A helix-borne isoleucine was the landmark of this site, a hydrophobic side chain on which two helices of the starting binder converged. It belonged to the target, a 3'-5' exonuclease from Saprospiraceae, and the binder was an 83-residue minibinder. Nothing here was measured at the bench: all structures and effects on binding came from computation.

Target sequence: MYLIFDCSAIAKPTNYKAPFSDTFAWPRLIHLSWILLNSEYKPIEDFDCIVKPDGFTIDENVEKNAHIDADDIVKKGAPLEEILDKFSASVDKAEYIFAHNLSYNENVVGAEYIRKVKSINMFKKERYCLMQESTYYCKLPAKGGGYKWPTLNELHATCFNHGYKPTNNARADVIAAARCFIKLKKTGQLEDLFEE

Starting binder: RFYFSREEYREEEAEAIELFEGLSEEAKARVIELAQKGDQDDISSAVIEAIFDDEDDDLANFLLSLLDLVDNEDFIDWLLRQR

Structure prediction before any mutation:
């Protein structure tokens, strides 16, 4: 089974090279969404979890940066520990984990496991970055030569001839990422990840 | 509801209408059927299922836009009038 996930945080990290255990460097999670696909690429789990703030506050910058309505946080926010427990249960069922910009997403989520003193099971799984794995499929010119890493919107536009909205919202992002994963998988663009 | 400026919200509606108008008549009928599922949660659930069940990429592109618009009563009323 394939797990695709995406998250949004309240801010940017202060150091993108910090290990996820440096909880000062990694921002707080506010939105975590994931889809578990079976071998026929059908969703068997679909979670959209907004985090109830605990130890931080929400302002206009958070809403704008995370592309999430403050009313949704108030109405739908759930305790972080419950969300992480659900995510861990889904991760246990997965053989492969995908995200667009995996390093960022796994570090934001991993820092929350550290803060809550919980065991992290996702790092035991085969994990791949859709952004990096689709670079040559998208063939977008980089400044100075070669190809740039595609944004998820650029990847979606390459796969389906259209962007999507809203970008940088974990719910819309995870659906777009799952669509892109299925397209890449069915067109043979990911075969080298599964032959071994 | 996702956070948008008022101008971004109007652009979202206009873009969704353009996508809908570009669909085949069969796909349009499928959209209208989905929009009749009941409340926002019923429509959202049916839309997500359809995104992953259908081989029609243009339909799925529209359905992703529709998912963000399920709470827009004017847009849903507009869709139902396209029967």
């Amino acid at each position: 089974m394939y797990l695709i996930f995406d998250c949004s945080a309240i801010a940017k990290p202060t150091n993108y090279k910090a290990p996820f255990s440096d909880t000062f460097a990694w921002p707080r999670l506010i939105h975590l969404s994931w889809i578990l696909l079976n071998s026929e690429y059908k969703p068997i789990e679909d979670f959209d979890c907004i985090v109830k703030p605990d130890g931080f506050t929400i302002d206009e910058n958070v809403e704008k940066n995370a592309h999430i309505d403050a009313d949704d946080i108030v109405k739908k926010g759930a305790p972080l520990e419950e969300i992480l427990d659900k995510f861990s249960a889904s991760v246990d069922k997965a053989e492969y984990i995908f995200a667009h910009n995996l390093s960022y997403n796994e570090n934001v989520v991993g820092a929350e496991y550290i803060r809550k003193v919980k065991s992290i099971n996702m790092f035991k799984k085969e994990r791949y970055c859709l952004m990096q794995e689709s670079t040559y499929y998208c063939k977008l010119p980089a400044k100075g030569g070669g190809y740039k890493w595609p944004t998820l919107n650029e990847l979606h536009a390459t796969c389906f001839n259209h962007g999507y909205k809203p970008t940088n919202n974990a719910r819309a992002d995870v659906i777009a990422a799952a669509r892109c994963f299925i397209k890449l998988k069915k067109t043979g663009q990911l075969e080298d990840l599964f032959e071994e | 509801r996702f956070y948008f400026s008022r101008e971004e919200y109007r652009e979202e509606e206009a873009e969704a209408i353009e996508l809908f108008e570009g669909l085949s008549e069969e796909a349009k009928a499928r959209v209208i059927e989905l929009a009749q599922k009941g409340d926002q949660d019923d429509i959202s659930s049916a839309v997500i299922e359809a995104i992953f069940d259908d081989e029609d990429d243009d339909l799925a592109n529209f359905l992703l836009s529709l998912l963000d618009l399920v709470d827009n009563e004017d847009f849903i009323d507009w869709l139902l009038r396209q029967r």

That isoleucine was the target's I175, approached by I51 and F52 from binder helix 3 and L64 from helix 4. Binder helix 1 lay along the target loop containing H162 and K165, and the binder's N-terminal loop reached toward the target's H67. In each round a script made mutations in the best design so far, which I'll call the template. Mutations always refer to the binder.

Round 1 tried D57E in helix 4, where the aspartate rested against the target's F160 and formed a salt bridge with K183. The complex with the D57E variant was predicted to be less tightly bound than the template's. Glutamate kept both interactions, but the pose shifted, and the binder's F2 came away from the target's P166, N169 and R171. The extra methylene may have preserved the salt bridge at the cost of the fit elsewhere. The mutation was dropped.

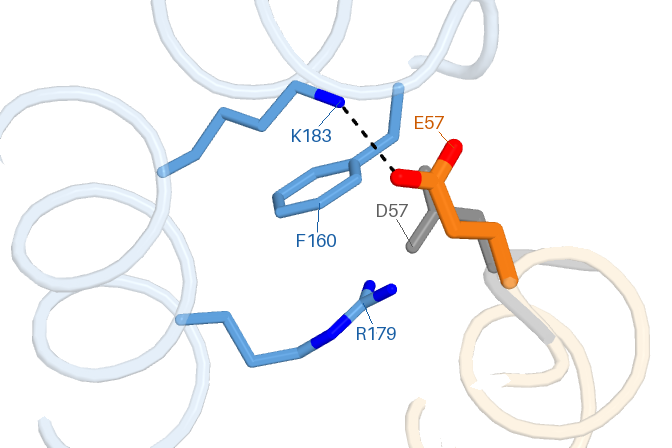
D57E near the target's F160, R179 and K183, with the old side chain in gray, the new one in orange and target residues in blue. Here and below, any dashes link polar atoms that lie close in one sampled model; a bond that most other predictions lack is treated as absent in the text.

Round 2 combined Y3H/E12R/I48F. In the N-terminal loop, Y3 lay against the target's K64, H67 and I68. E12 in helix 1 had no consistent contact, and I48 in helix 3 only grazed the target's D46 and R171. With Y3H/E12R/I48F, the modelled binder held the target more firmly, and this became the template.

H3 sat against the target's E63, H67 and I68 and made a backbone-to-backbone hydrogen bond with H67, while R12 leaned on K165. F48 spread across the target's I35, P43, D46, R171 and I175. An aromatic ring filling a largely hydrophobic patch that isoleucine had hardly reached was an appealing explanation, but the three mutations arrived together, so none could claim the gain alone.

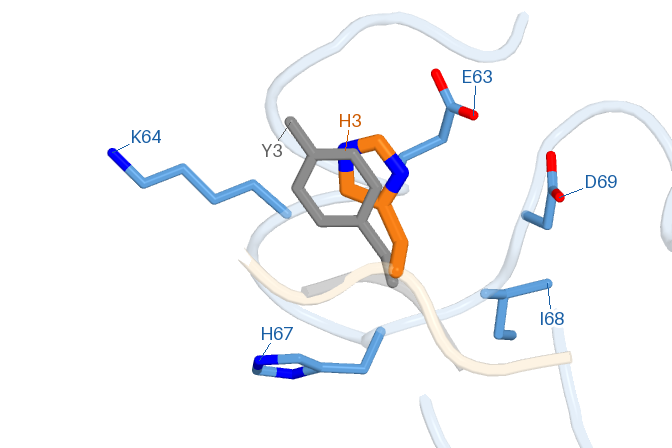
Y3H with the target's E63, K64, H67, I68 and D69.

Round 3 reversed two charges on helix 1 with E8R/E11K. E8 had hydrogen-bonded to the target's H67, and E11 had formed a salt bridge with K165. With that pair present, the binder's hold was expected to loosen greatly. R8 only brushed H67, K11 put a positive charge beside K165, and the binder's first two residues lost contacts too. Trading attraction for repulsion probably hurt, although the two mutations were not separated. Both glutamates stayed.

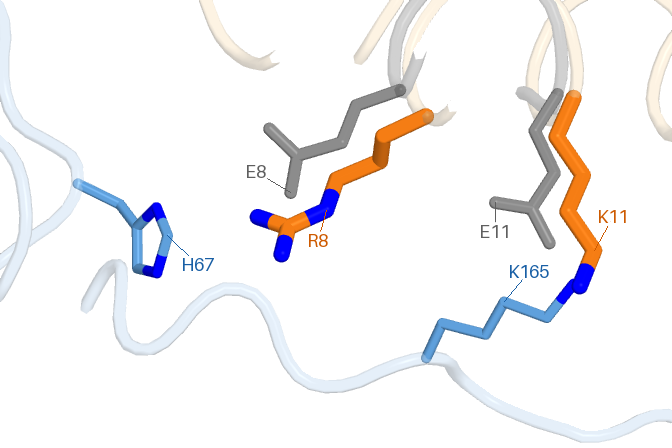
E8R/E11K beside the target's H67 and K165.

Round 4 removed two negative charges with E55M/D57Q. E55, in the loop before helix 4, made only glancing contact with the target's K186, while D57 still had its contact with F160 and its salt bridge to K183. The binder bearing E55M/D57Q was predicted to stick less well than the template, and was set aside. M55 found no steady partner. Q57 stayed on F160 and hydrogen-bonded to its backbone, but the salt bridge was gone. This lysine-bearing edge of the target seemed to prefer acidic neighbors, though round 1 suggested that length mattered at position 57 as well as charge.

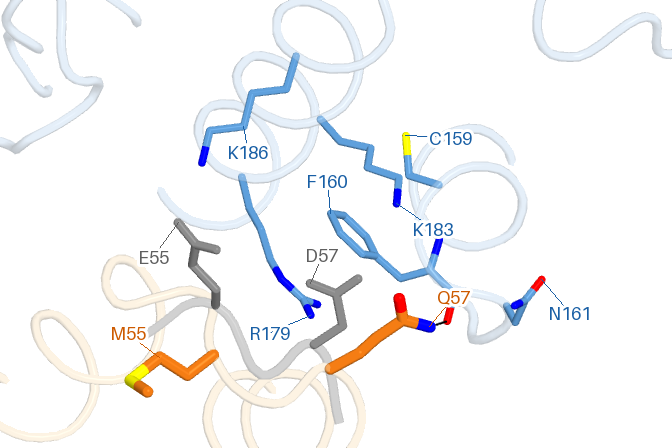
E55M/D57Q near the target's F160, R179, K183 and K186.

Round 5 paired F48R/L67W. F48 covered the patch around the target's I35, P43 and I175, and the binder's L67, in helix 4, touched I175. For this variant, binding was expected to fall far below the template's. R48 gained a salt bridge to the target's D46 and still touched I175, but gave up I35, P43 and R171. W67 lay against R171, A172 and I175, and the binder's F52 lost its backbone hydrogen bond to the target's K42. A salt bridge was probably poor payment for the lost hydrophobic cover, and the bulky tryptophan may have added crowding. Neither mutation was kept.

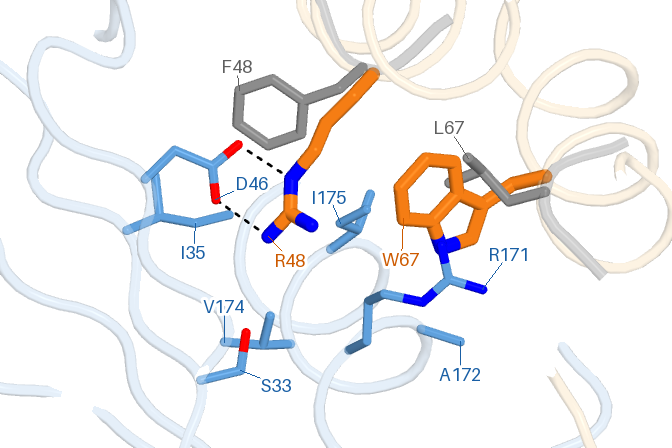
F48R/L67W among the target's I35, D46, R171, A172 and I175.

Round 6 made the single mutation N61H in helix 4. The asparagine had hydrogen-bonded to both the target's R179 and the backbone of its F160. Under N61H, the predicted interface became much weaker. The histidine traded those bonds for contact with the target's H162 and a hydrogen bond to the backbone of G163, while the binder's E15 and L19 lost their hold on H162. A compact amide, able to donate and accept at once, apparently fitted where a ring disturbed its neighbors. N61 remained.

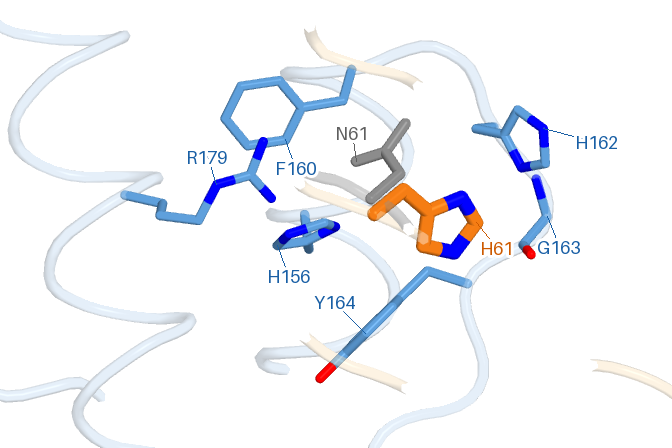
N61H with the target's F160, H162, G163 and R179.

Round 7 tested D68Q further along helix 4, where the aspartate just skimmed the target's A172. The complex with the D68Q variant was computed to be more tightly bound than the template's, so the mutation was carried forward. Glutamine made light contact with the target's Y164, T167 and A172. A longer, neutral side chain may have suited this uncharged spot, but such faint contacts did not fully explain the gain.

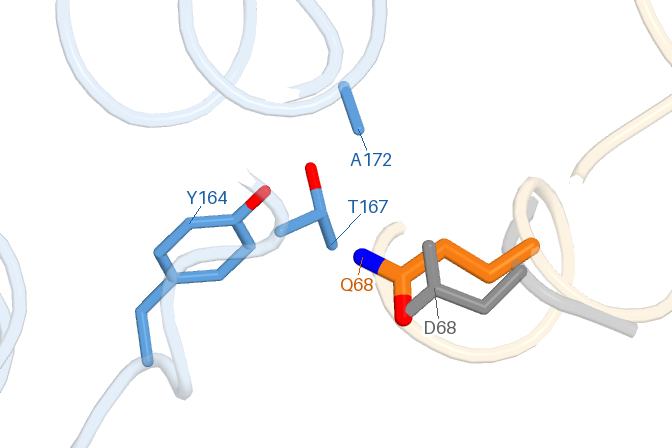
D68Q near the target's Y164, T167 and A172.

Round 8 brought L19I/I51V/N61Y. L19 in helix 1 rested on the target's H162, I51 in helix 3 lay on I175 and R179, and N61 bridged F160 and R179. With these three mutations, the modelled binder held the target far less firmly, and the template stood. I19 kept H162, but the shorter V51 no longer reached I175. Y61 sat against the target's H156 and H162 without the asparagine's hydrogen bonds, and the binder's E15 again lost H162. The resemblance to round 6 made the ring at position 61 a likely contributor, though the other mutations could have shared the blame.

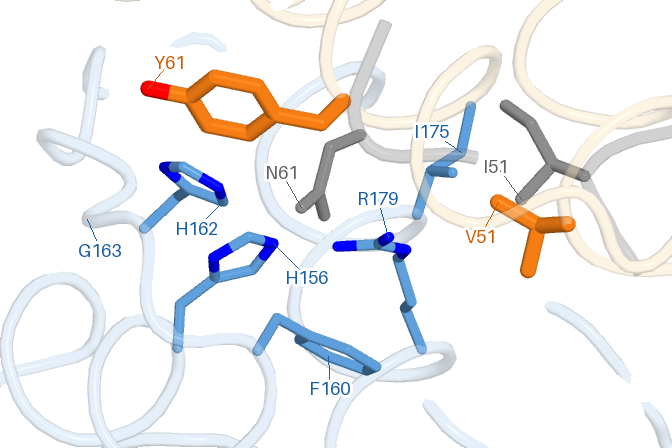
I51V/N61Y with the target's H156, F160, H162, I175 and R179.

Round 9 tried F4G in the N-terminal loop, where the phenylalanine lay against the target's H67 and T167. With glycine there, the binder's hold was predicted to loosen. G4 had no steady contact, and the binder's R1 and F2 also lost interactions with the target's D72, N169 and A172. The ring probably anchored the whole segment, while glycine both removed that anchor and added flexibility. F4 was retained.

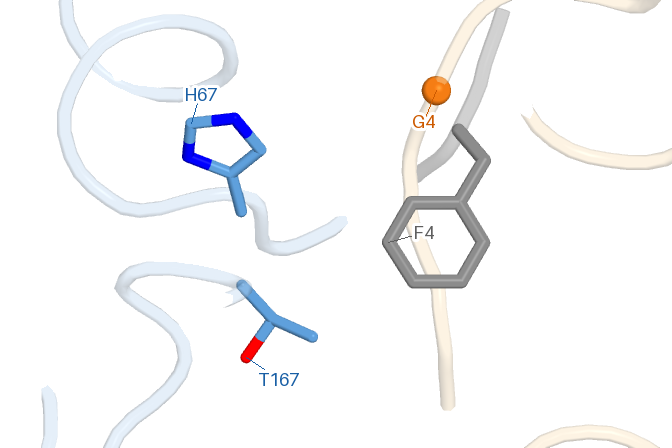
F4G beside the target's H67 and T167.

Round 10 shortened two glutamates in helix 1 with E15D/E21D. E15 lay against the target's H162 and hydrogen-bonded to it, whereas E21 had no regular partner. The binder bearing E15D/E21D was expected to stick about as well as the template, which was left in place. D15 kept the hydrogen bond with less of the surrounding contact, and D21 stayed clear of the target. Either carboxylate seemed able to serve H162.

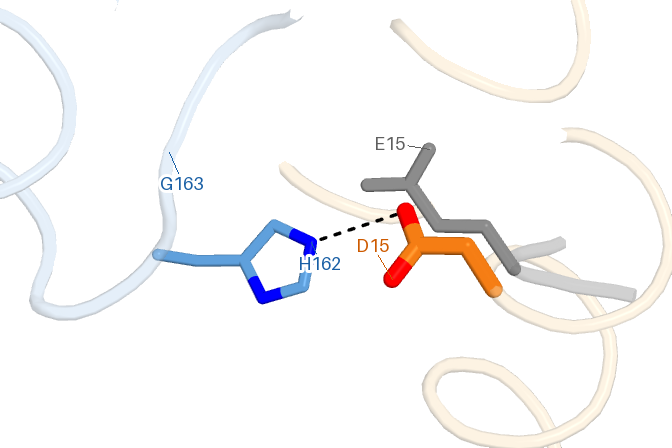
E15D near the target's H162 and G163.

Round 11 changed the very start of the chain with R1G/F2V. R1 had a salt bridge to the target's D69 and a backbone hydrogen bond to D72, and F2 touched N169 and A172. For the R1G/F2V variant, computed binding increased relative to the template, and it took over that role. G1 merely brushed N169, while V2 settled against the target's H67, T167 and N169. Smaller residues may have let the terminus fit the target's loops more closely, even without the salt bridge. Which mutation mattered more was not resolved.

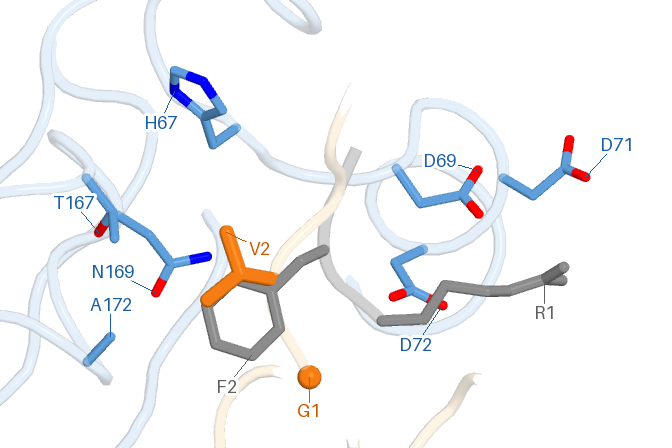
R1G/F2V among the target's H67, D69, D72, T167, N169 and A172.

Round 12 combined E21D/A60G. E21 had no lasting contact, and A60 in helix 4 only grazed the target's R179. Under E21D/A60G, the predicted interface became neither appreciably stronger nor weaker. D21 and G60 were as uninvolved as the residues they replaced, and a new backbone hydrogen bond between the binder's D57 and the target's R179 brought no evident benefit. The template was unchanged.

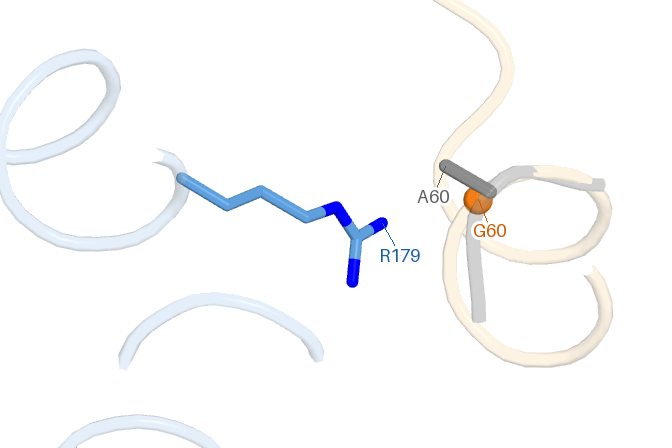
A60G next to the target's R179.

Round 13 put three aromatics on helix 4 with D57F/N61Y/L64F. D57 had engaged the target's F160 and K183, N61 had bonded to F160 and R179, and L64 had nestled among H156, Y164, I175 and R179. The complex with this variant was predicted to be far less tightly bound than the template's, and it was discarded. No reliable binding arrangement emerged, so new contacts could not be assigned. Three rings plausibly overfilled a closely fitted face while removing its polar anchors.

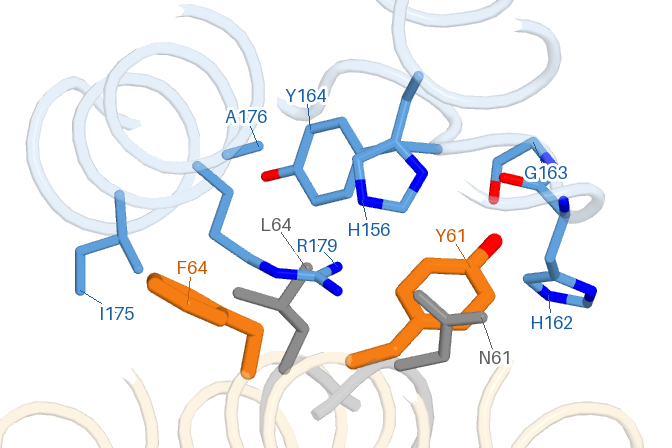
N61Y/L64F, with the variant laid onto the earlier design's pose, near the target's H156, H162, Y164, I175 and R179.

Round 14 took A60G by itself, removing the methyl group that lightly touched the target's R179. With A60G, the modelled binder held the target about as firmly as before. Glycine still only skirted R179, and the backbone hydrogen bond from the binder's D57 reappeared. As in round 12, the methyl seemed to matter little, and the template kept its alanine.

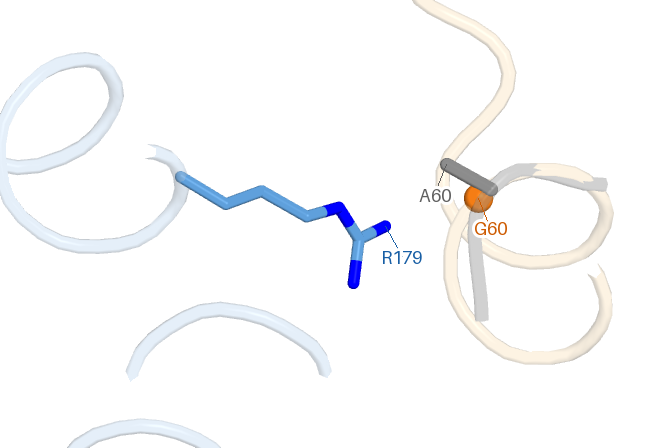
A60G and the target's R179.

Round 15 tested R10E in helix 1, where the arginine had no steady contact with the target. With the charge reversed, the binder's hold was expected to stay about the same, and the mutation was not adopted. E10 found no partner either. Unlike the pair reversed in round 3, this position presumably lay too far from the target for its charge to count.

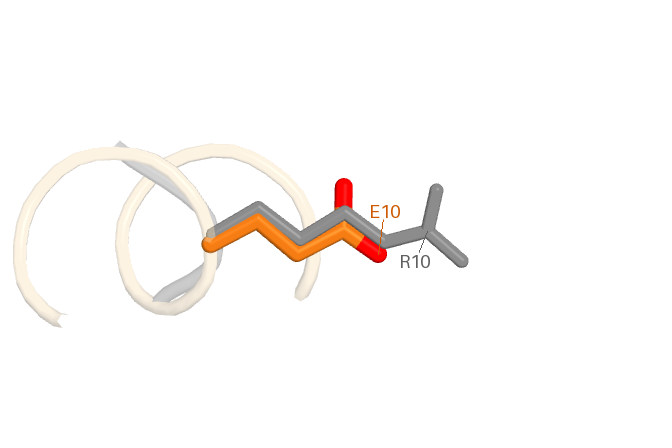
R10E, with no target residue close enough to be drawn.

Round 16 tried D74E in helix 5, where the aspartate made no regular contact with the target. The binder bearing D74E was predicted to stick about as well as the template. Glutamate also stayed off the interface, as might be expected of a conservative swap away from the site, and it was not kept.

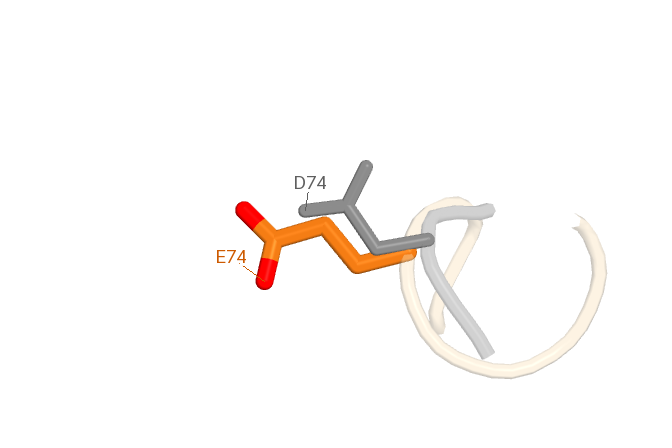
D74E, with no target residue near enough to show.

The best design overall was the one from round 11, carrying R1G/F2V/Y3H/E12R/I48F/D68Q. It was predicted to bind far better than the starting binder, with a confidently modelled interface in which Q68 hydrogen-bonded to the target's Y164.

Final binder: GVHFSREEYREREAEAIELFEGLSEEAKARVIELAQKGDQDDISSAVFEAIFDDEDDDLANFLLSLLQLVDNEDFIDWLLRQR

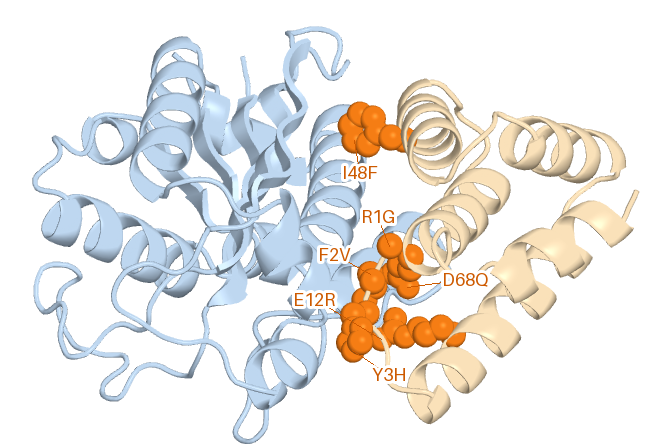
The whole final complex, with the target in pale blue, the binder in pale orange and side chains that differ from the start as orange spheres.

Taken together, the predictions favored a hydrophobic center around the target's I35, P43 and I175, covered by phenylalanines at binder positions 48 and 52 and flanked by I51 and L64. Beside it they favored precisely sized polar residues: asparagine at 61 for the target's F160 backbone and R179, aspartate at 57 for K183, and glutamine over aspartate at 68. On binder helix 1, the preferred designs kept acids at 8, 11 and 15, facing the target's H67, K165 and H162. At the N-terminus, the favored combination was small residues at 1 and 2, histidine at 3 and a phenylalanine anchor at 4.

The predictions argued against rings at binder position 61, a longer side chain at 57 and glycine at 4. With less certainty, because those mutations came in groups, they also disfavored arginine at 48, extra aromatic bulk along helix 4 and positive charges at 8 and 11. The substitutions tried at 10, 21, 60 and 74 made little predicted difference.